Designing a minibinder for a cold shock protein

How does a small helical protein grip a surface that is both oily and charged? Our target, a CspA family cold shock protein from Actinomycetes, exposes aromatic rings on its strands, with lysine, arginine and aspartate close by. A binder has to cover the rings while accommodating the charges.

The target sequence: MPDEALLTGAVKWFHRDRGYGFITRDDGGPDVFLHYSALPDSCRNAFRRRIVDTAQRVQFRVIQERKGPLAAEVQLLAGGTK

The starting binder, 70 residues long: GVSEAEIKRLIKNNGFPEGSADFKELLEFLLEVVPELERAGYSDEQILDILQDIIDDFKRELAQKQAANQ

Structure prediction before any mutation:
Amino acid sequence: MPDEALLTGAVKWFHRDRGYGFITRDDGGPDVFLHYSALPDSCRNAFRRRIVDTAQRVQFRVIQERKGPLAAEVQLLAGGTK
Amino acid sequence: GVSEAEIKRLIKNNGFPEGSADFKELLEFLLEVVPELERAGYSDEQILDILQDIIDDFKRELAQKQAANQ
């Protein structure tokens, strides 16, 4: 069954030069692969690359692709680093 | 699991000969990513597909740098 609910979590780490990283899920599920293309345009830096910082709180969906679960439709949440 | 030998083969199959600077750079990064994918429960097939995407992005960036410098 596809996941119907939006999930929340935090960026575990994100490699700025390669544009890949992982999200730790609040619900205790396994970490989810994050590609820069799933990040919103608001994440673009001065060099037009979409980046995000470690510990950034996020709302996202998990989509199931041939290459496995991927983060999708990522939005940054206001709030602390917890 | 996806072995270092499999990662090296994937990089070579994408046109980066062993011993080249680009091969070394890709190998170092992919060796960092694979354990995280394994810990997160991705299958070997899924991991290899993700690694191929990473290599494709690397090729695209390299071509862009070469075009800008030439």
């Amino acid at each position: 069954m596809p996941d119907e609910a939006l999930l929340t979590g935090a960026v575990k780490w994100f490699h700025r030069d390669r544009g890949y990283g992982f999200i730790t899920r609040d619900d205790g599920g396994p970490d989810v692969f994050l590609h820069y293309s799933a990040l919103p345009d608001s994440c673009r830096n001065a060099f037009r690359r979409r980046i995000v910082d470690t510990a950034q709180r996020v709302q996202f969906r998990v989509i199931q692709e041939r290459k496995g679960p991927l983060a999708a439709e990522v939005q940054l949440l206001a709030g602390g680093t917890k | 699991g996806v072995s270092e030998a499999e990662i090296k083969r994937l990089i070579k199959n994408n046109g980066f000969p062993e011993g080249s600077a680009d091969f070394k750079e890709l190998l170092e990064f992919l060796l960092e990513v694979v354990p995280e994918l394994e810990r997160a429960g991705y299958s070997d097939e899924q991991i290899l597909d993700i690694l191929q995407d990473i290599i494709d992005d690397f090729k695209r960036e390299l071509a862009q740098k070469q075009a800008a410098n030439q």

All structures and outcomes here are model predictions, and none has been checked by experiment.

At the outset, the binder's second helix lies across target Trp13, Tyr20 and Phe22, a connecting loop meets Phe33, and the third helix runs from Lys67 toward Arg18. A script chooses the substitutions, and we compare each mutant with the baseline, the best design so far.

1. The first mutant, A40G with E61L, ranks lower. Binder Ala40 rests against target Asp31, whereas glycine only grazes Pro30 and Asp31. Leucine at 61 gives up salt bridges to target Arg18 and Arg49 and finds no steady replacement. Either loss could matter.

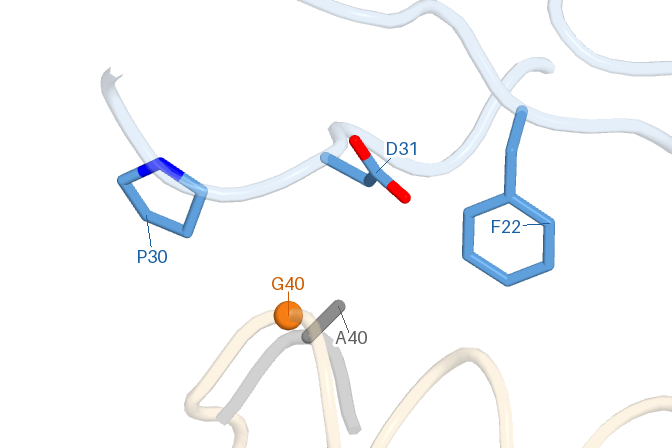
A40G near target Phe22, Pro30 and Asp31, with the old side chain gray, the new one orange and target residues blue. The close-ups each come from a single predicted structure, whose polar contacts are dashed; the discussion ignores those that don't recur across predictions.

2. I50L with D57L is predicted to be damaging. Leu50 still touches target Phe33 and Lys67, but Leu57 trades hydrogen bonds to Tyr20 and His35 for contact with Tyr36. Binder Leu37 also slips off Phe33. The lost hydrogen bonds are a plausible cause.

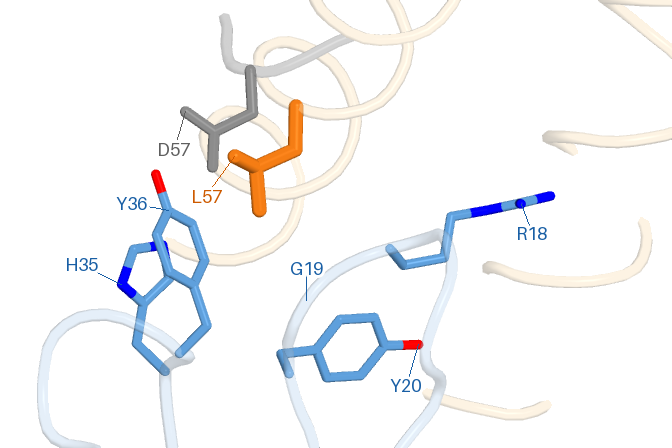
D57L with target Tyr20, His35 and Tyr36.

3. L37V with D53E is inferior by the score. Binder Leu37 spans target Phe22 and Phe33; the shorter valine reaches only Phe22, a ring that binder Glu36 now leaves. Glu53 keeps the salt bridge to target Lys67 and adds a hydrogen bond to His35, apparently too little to offset the thinner aromatic coverage.

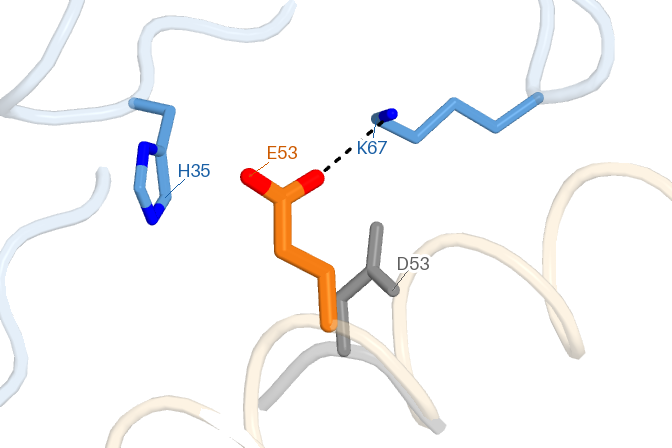
D53E with target His35 and Lys67.

4. E36F with F58E is predicted to be tolerated, ranking about level. Phe36 lies against target Lys12, Trp13 and Phe22, shedding both the salt bridge to Lys12 and an unfavorable approach to Asp31. Position 58 makes the reverse trade, from nonpolar contact with target Arg18 to a salt bridge. The changes may cancel, so we keep the baseline.

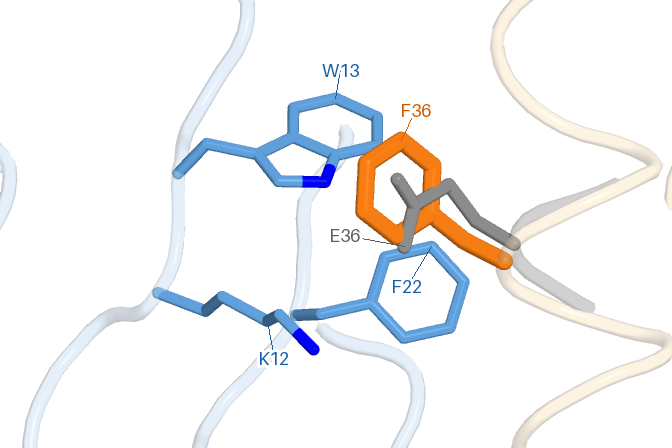
E36F with target Lys12, Trp13 and Phe22.

5. Combining F29Y and E36D gives a lower rank. The binder shifts: Tyr29 hydrogen-bonds to the backbone of target Arg18 but leaves His15 and Tyr20, while Asp36 abandons Lys12 and Phe22 for Tyr20. Other contacts come and go across the interface, making blame hard to assign.

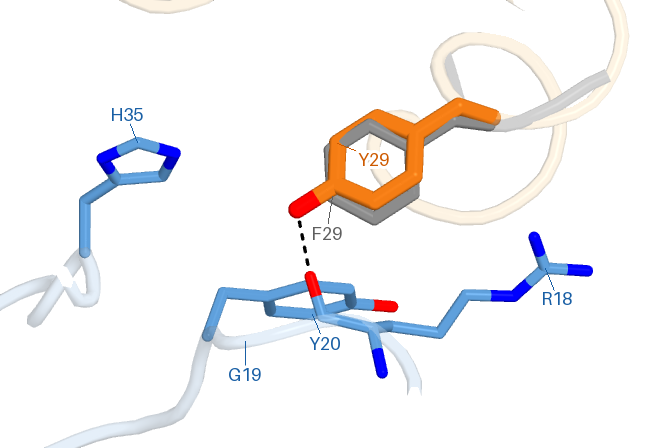
F29Y with target Arg18, Tyr20 and His35, the old binder overlaid on the new pose.

6. L26I with E32V is predicted to be advantageous. Neither original residue has a steady target contact, nor does Ile26. Val32, however, settles against target Trp13, and binder Glu36 gains a hydrogen bond to that tryptophan. A nonpolar neighbor probably suits the broad ring, though an internal effect of Ile26 remains possible. Both substitutions enter the baseline.

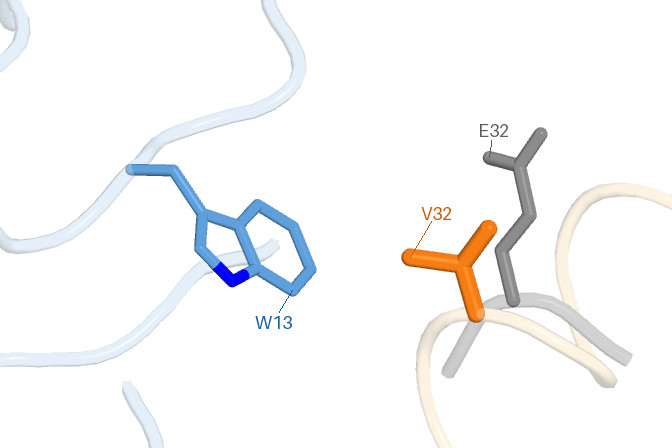
E32V with target Trp13.

7. E36D with I50R ranks far lower. Asp36 retains its bonds to target Lys12 and Trp13, and Arg50 still touches Phe33 and Lys67. Elsewhere, binder Gln46 gains a backbone hydrogen bond, but Tyr42 loses its bond to target Phe33 and Ala40 leaves Asp31. A positive charge between a ring and a lysine may unsettle this region.

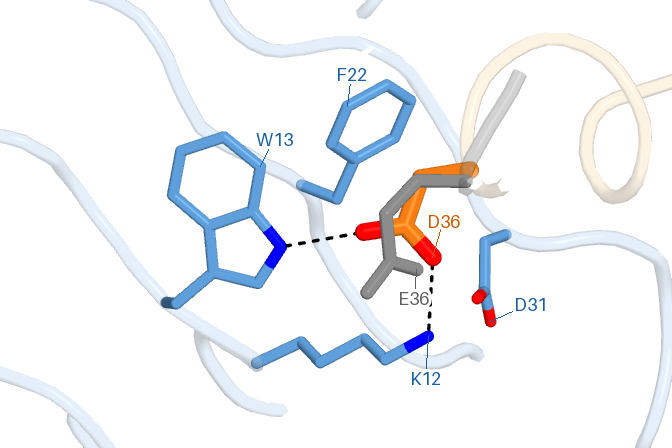
E36D with target Lys12, Trp13, Phe22 and Asp31.

8. Y42D with F58E is predicted to be severely damaging. The model cannot place this binder reliably, so we reason from the old contacts. Binder Tyr42 nestles among target Phe33, Gly68 and Pro69, hydrogen-bonding to the backbone of Phe33 and Pro69. Aspartate lacks that ring and reach, and since F58E appeared in a tolerated mutant, Y42D is the likelier culprit.

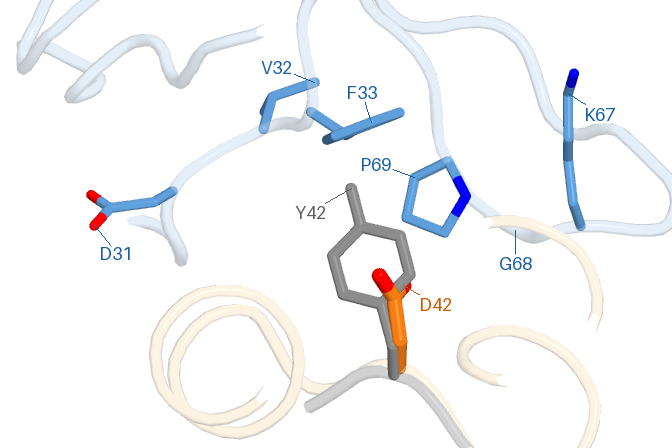
Y42D overlaid on the earlier pose, with target Phe33, Gly68 and Pro69.

9. The pair E25Q and E36T is far inferior by the score, with no dependable docking. Binder Glu25 and Glu36 form salt bridges to target Arg18 and Lys12, respectively. Neutralizing both may cost too much, although the Phe36 mutant suggests that charge at 36 can be replaced.

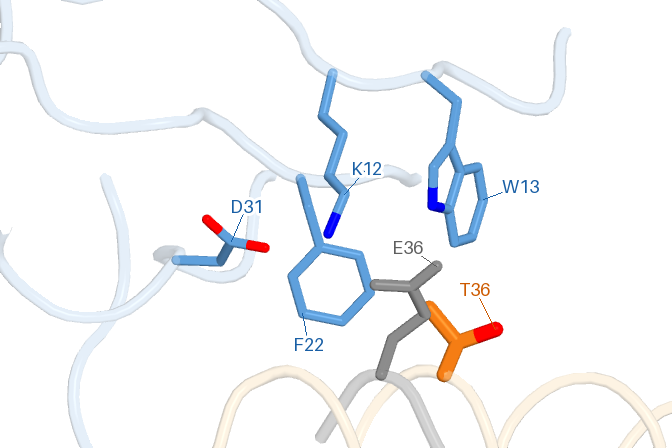
E36T with target Lys12, Trp13, Phe22 and Asp31.

10. L37E with D49N also ranks far lower, and its placement is uncertain. Binder Asp49 borders target Lys67, and asparagine is much the same size. The more drastic change puts a carboxylate where Leu37 covers target Phe22 and Phe33, probably a costly place to bury charge.

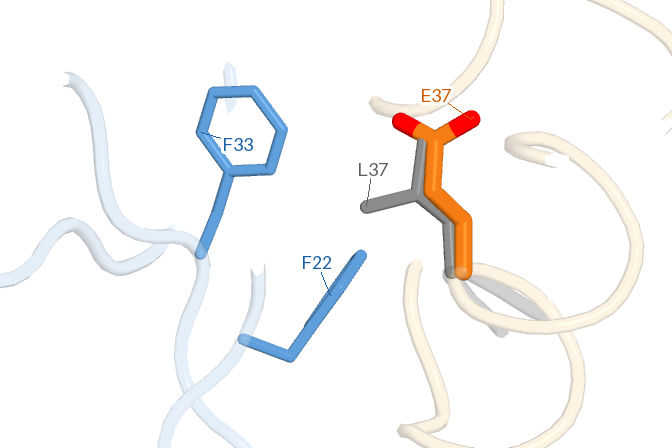
L37E with target Phe22 and Phe33.

11. A40N with D53E leaves the rank essentially unchanged. Asn40 adds contact with target Pro30 and a hydrogen bond to the Asp31 backbone, Glu53 preserves the Lys67 salt bridge, and binder Glu61 picks up target Arg49. The extra contacts bring no clear benefit, and the baseline stays. Tolerance of Glu53 here points toward Val37 as the trouble in mutant 3.

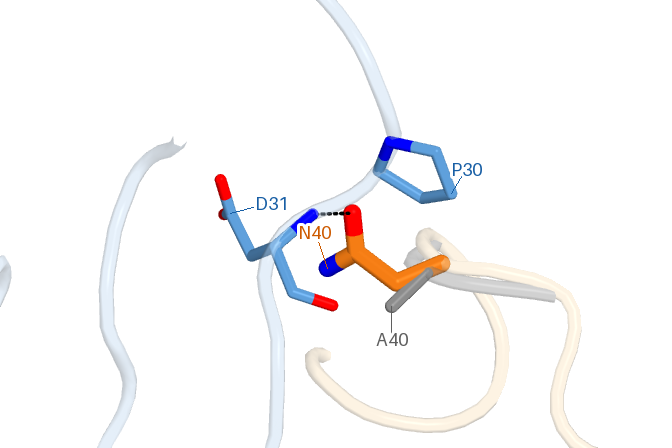
A40N with target Pro30 and Asp31.

12. A40Y with D53S is predicted to be very damaging, and no trustworthy complex emerges. Tyrosine may be too bulky for alanine's place against target Asp31, while serine cannot maintain the salt bridge to Lys67. We cannot separate the two effects.

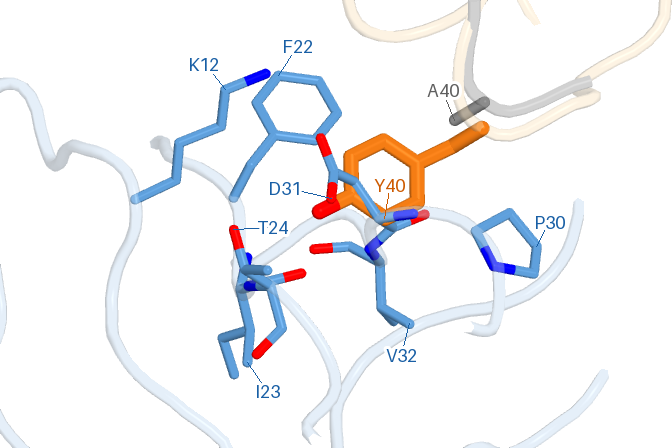
A40Y overlaid on the earlier pose, with target Phe22, Pro30 and Asp31.

13. With E36V and I54W, the rank falls sharply and the binding geometry is unresolved. Valine offers neither glutamate's bonds to target Lys12 and Trp13 nor phenylalanine's broad surface. Tryptophan may also crowd target Tyr20, which binder Ile54 touches.

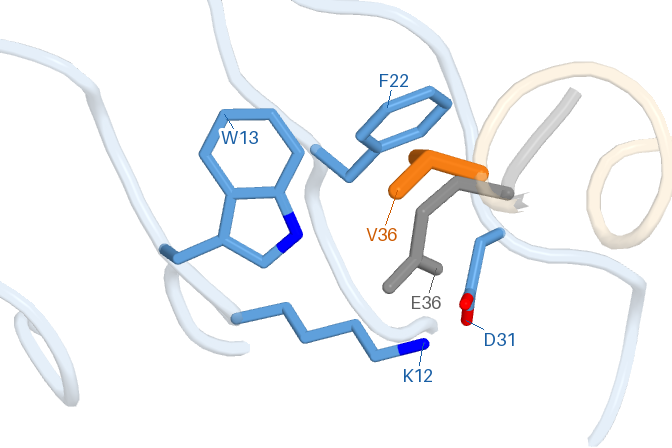
E36V overlaid on the earlier pose, with target Lys12, Trp13 and Phe22.

14. E25R with R39Y is far inferior by the score. Tyr39 removes a positive charge near target Lys12, but Arg25 turns the salt bridge with Arg18 into a meeting of like charges. Binder Val32 and Glu36 also lose, respectively, their contact and hydrogen bond with Trp13. The charge reversal is the natural suspect.

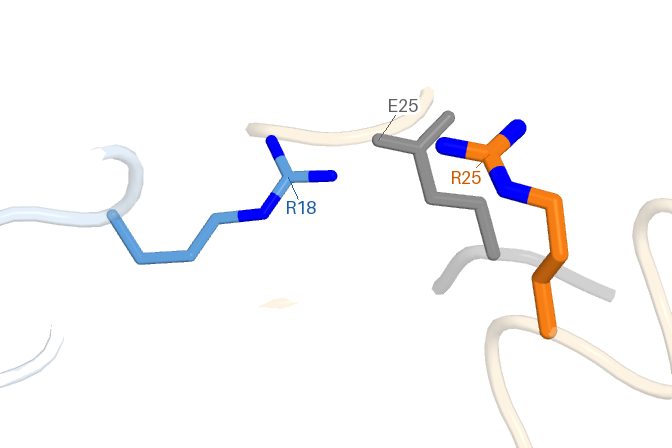
E25R with target Arg18.

15. A40G with Y42E ranks far lower, without a credible docked arrangement. Glycine removes the methyl group facing target Asp31, and glutamate replaces the ring that meets Phe33 and Pro69. Both mutants with an acid at binder position 42 fare badly, consistent with a need for tyrosine's shape and hydrogen bonds.

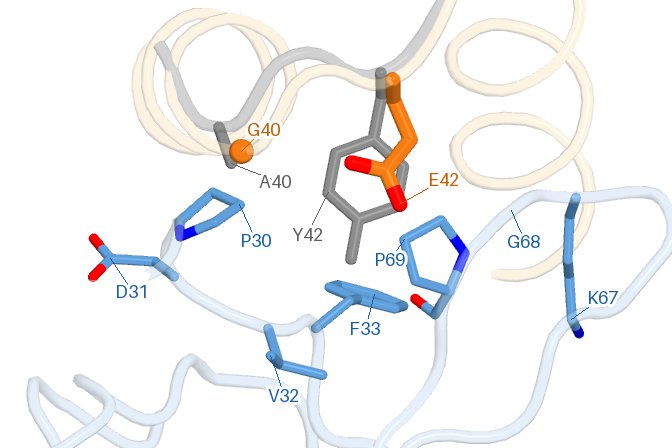
Y42E and A40G overlaid on the earlier pose, with target Asp31, Phe33 and Pro69.

16. Q46W with D49W is predicted to be strongly damaging. Trp46 touches target Lys67 and Gly68, and Trp49 touches Lys67, just as their predecessors do. Binder Glu36 loses its hydrogen bond to Trp13, but the contacts hardly explain so large a drop.

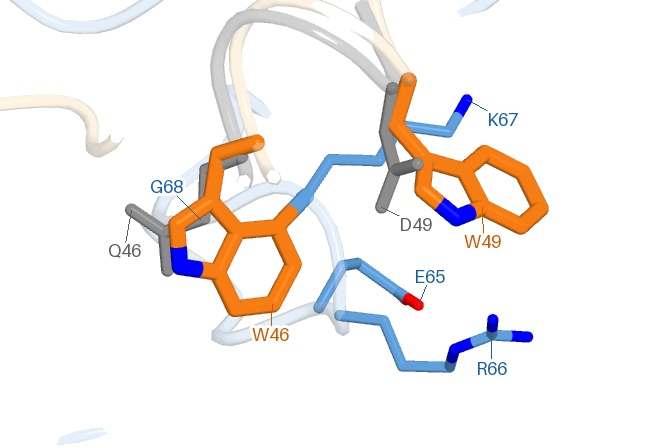
Q46W and D49W with target Arg66, Lys67 and Gly68.

17. G1H with E36D is superior by the score. Binder position 1 has no steady target contact either way. Asp36 keeps the Lys12 salt bridge, the Trp13 hydrogen bond and contact with Phe22, and no longer sits close to target Asp31. Reduced repulsion may help, but that proximity persisted in mutant 7, and both earlier Asp36 mutants ranked lower, so context seems to matter. Both substitutions carry forward.

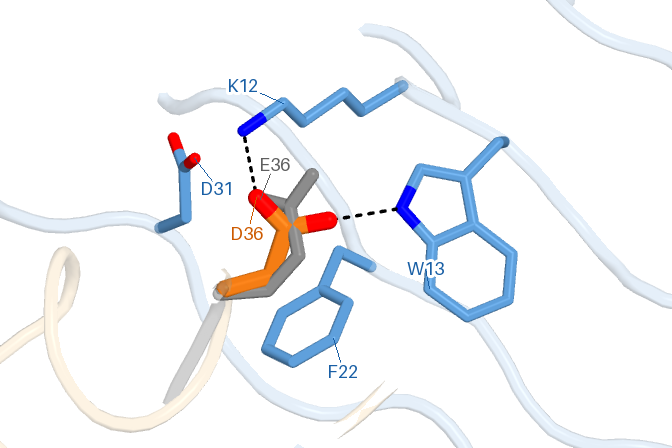
E36D with target Lys12, Trp13, Phe22 and Asp31.

18. F16L with Q64A ranks higher and becomes the baseline. Neither binder position steadily touches the target, before or after, so contacts do not explain the gain. An effect on the binder's own fold is conceivable, since alanine favors helices.

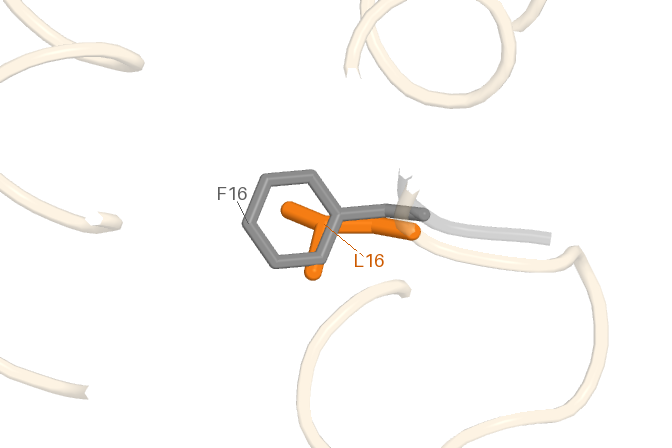
F16L, with no target residue near enough to draw.

That last mutant is our best overall. It carries G1H, F16L, L26I, E32V, E36D and Q64A, ranks far above the start, and has a confidently predicted interface.

Its sequence: HVSEAEIKRLIKNNGLPEGSADFKEILEFLLVVVPDLERAGYSDEQILDILQDIIDDFKRELAAKQAANQ

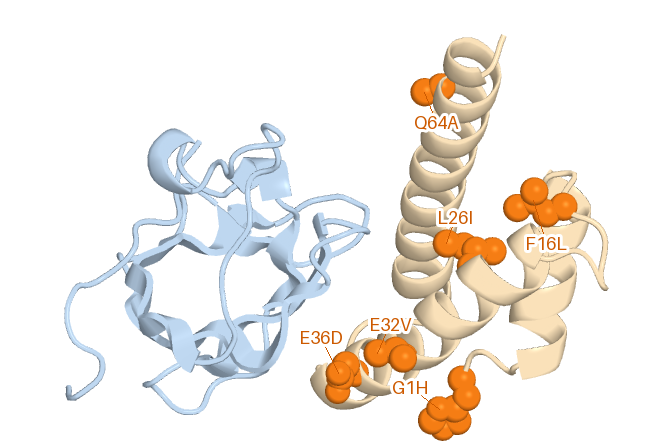
The final complex, with the target pale blue, the binder pale orange and side chains differing from the start as orange spheres.

So what does this target want? With substitutions always paired, individual preferences remain inferences, but the predictions favor nonpolar cover for its rings. Binder Phe29 and Val32 meet target Trp13, Leu37 spans Phe22 and Phe33, Ile50 adjoins Phe33, and Ile54 meets Tyr20. Binder Tyr42 adds both a ring and backbone hydrogen bonds at target Phe33 and Pro69.

Around that center, the predictions favor acids: binder Glu25 and Glu61 for target Arg18, Asp36 for Lys12 and Trp13, aspartate or glutamate at 53 for Lys67, and Asp57 for a hydrogen bond to Tyr20. Binder position 40 suits a modest side chain such as alanine or asparagine. They argue against acids at binder positions 37 and 42, arginine at 25 or 50, and large rings at 40, 46, 49 or 54.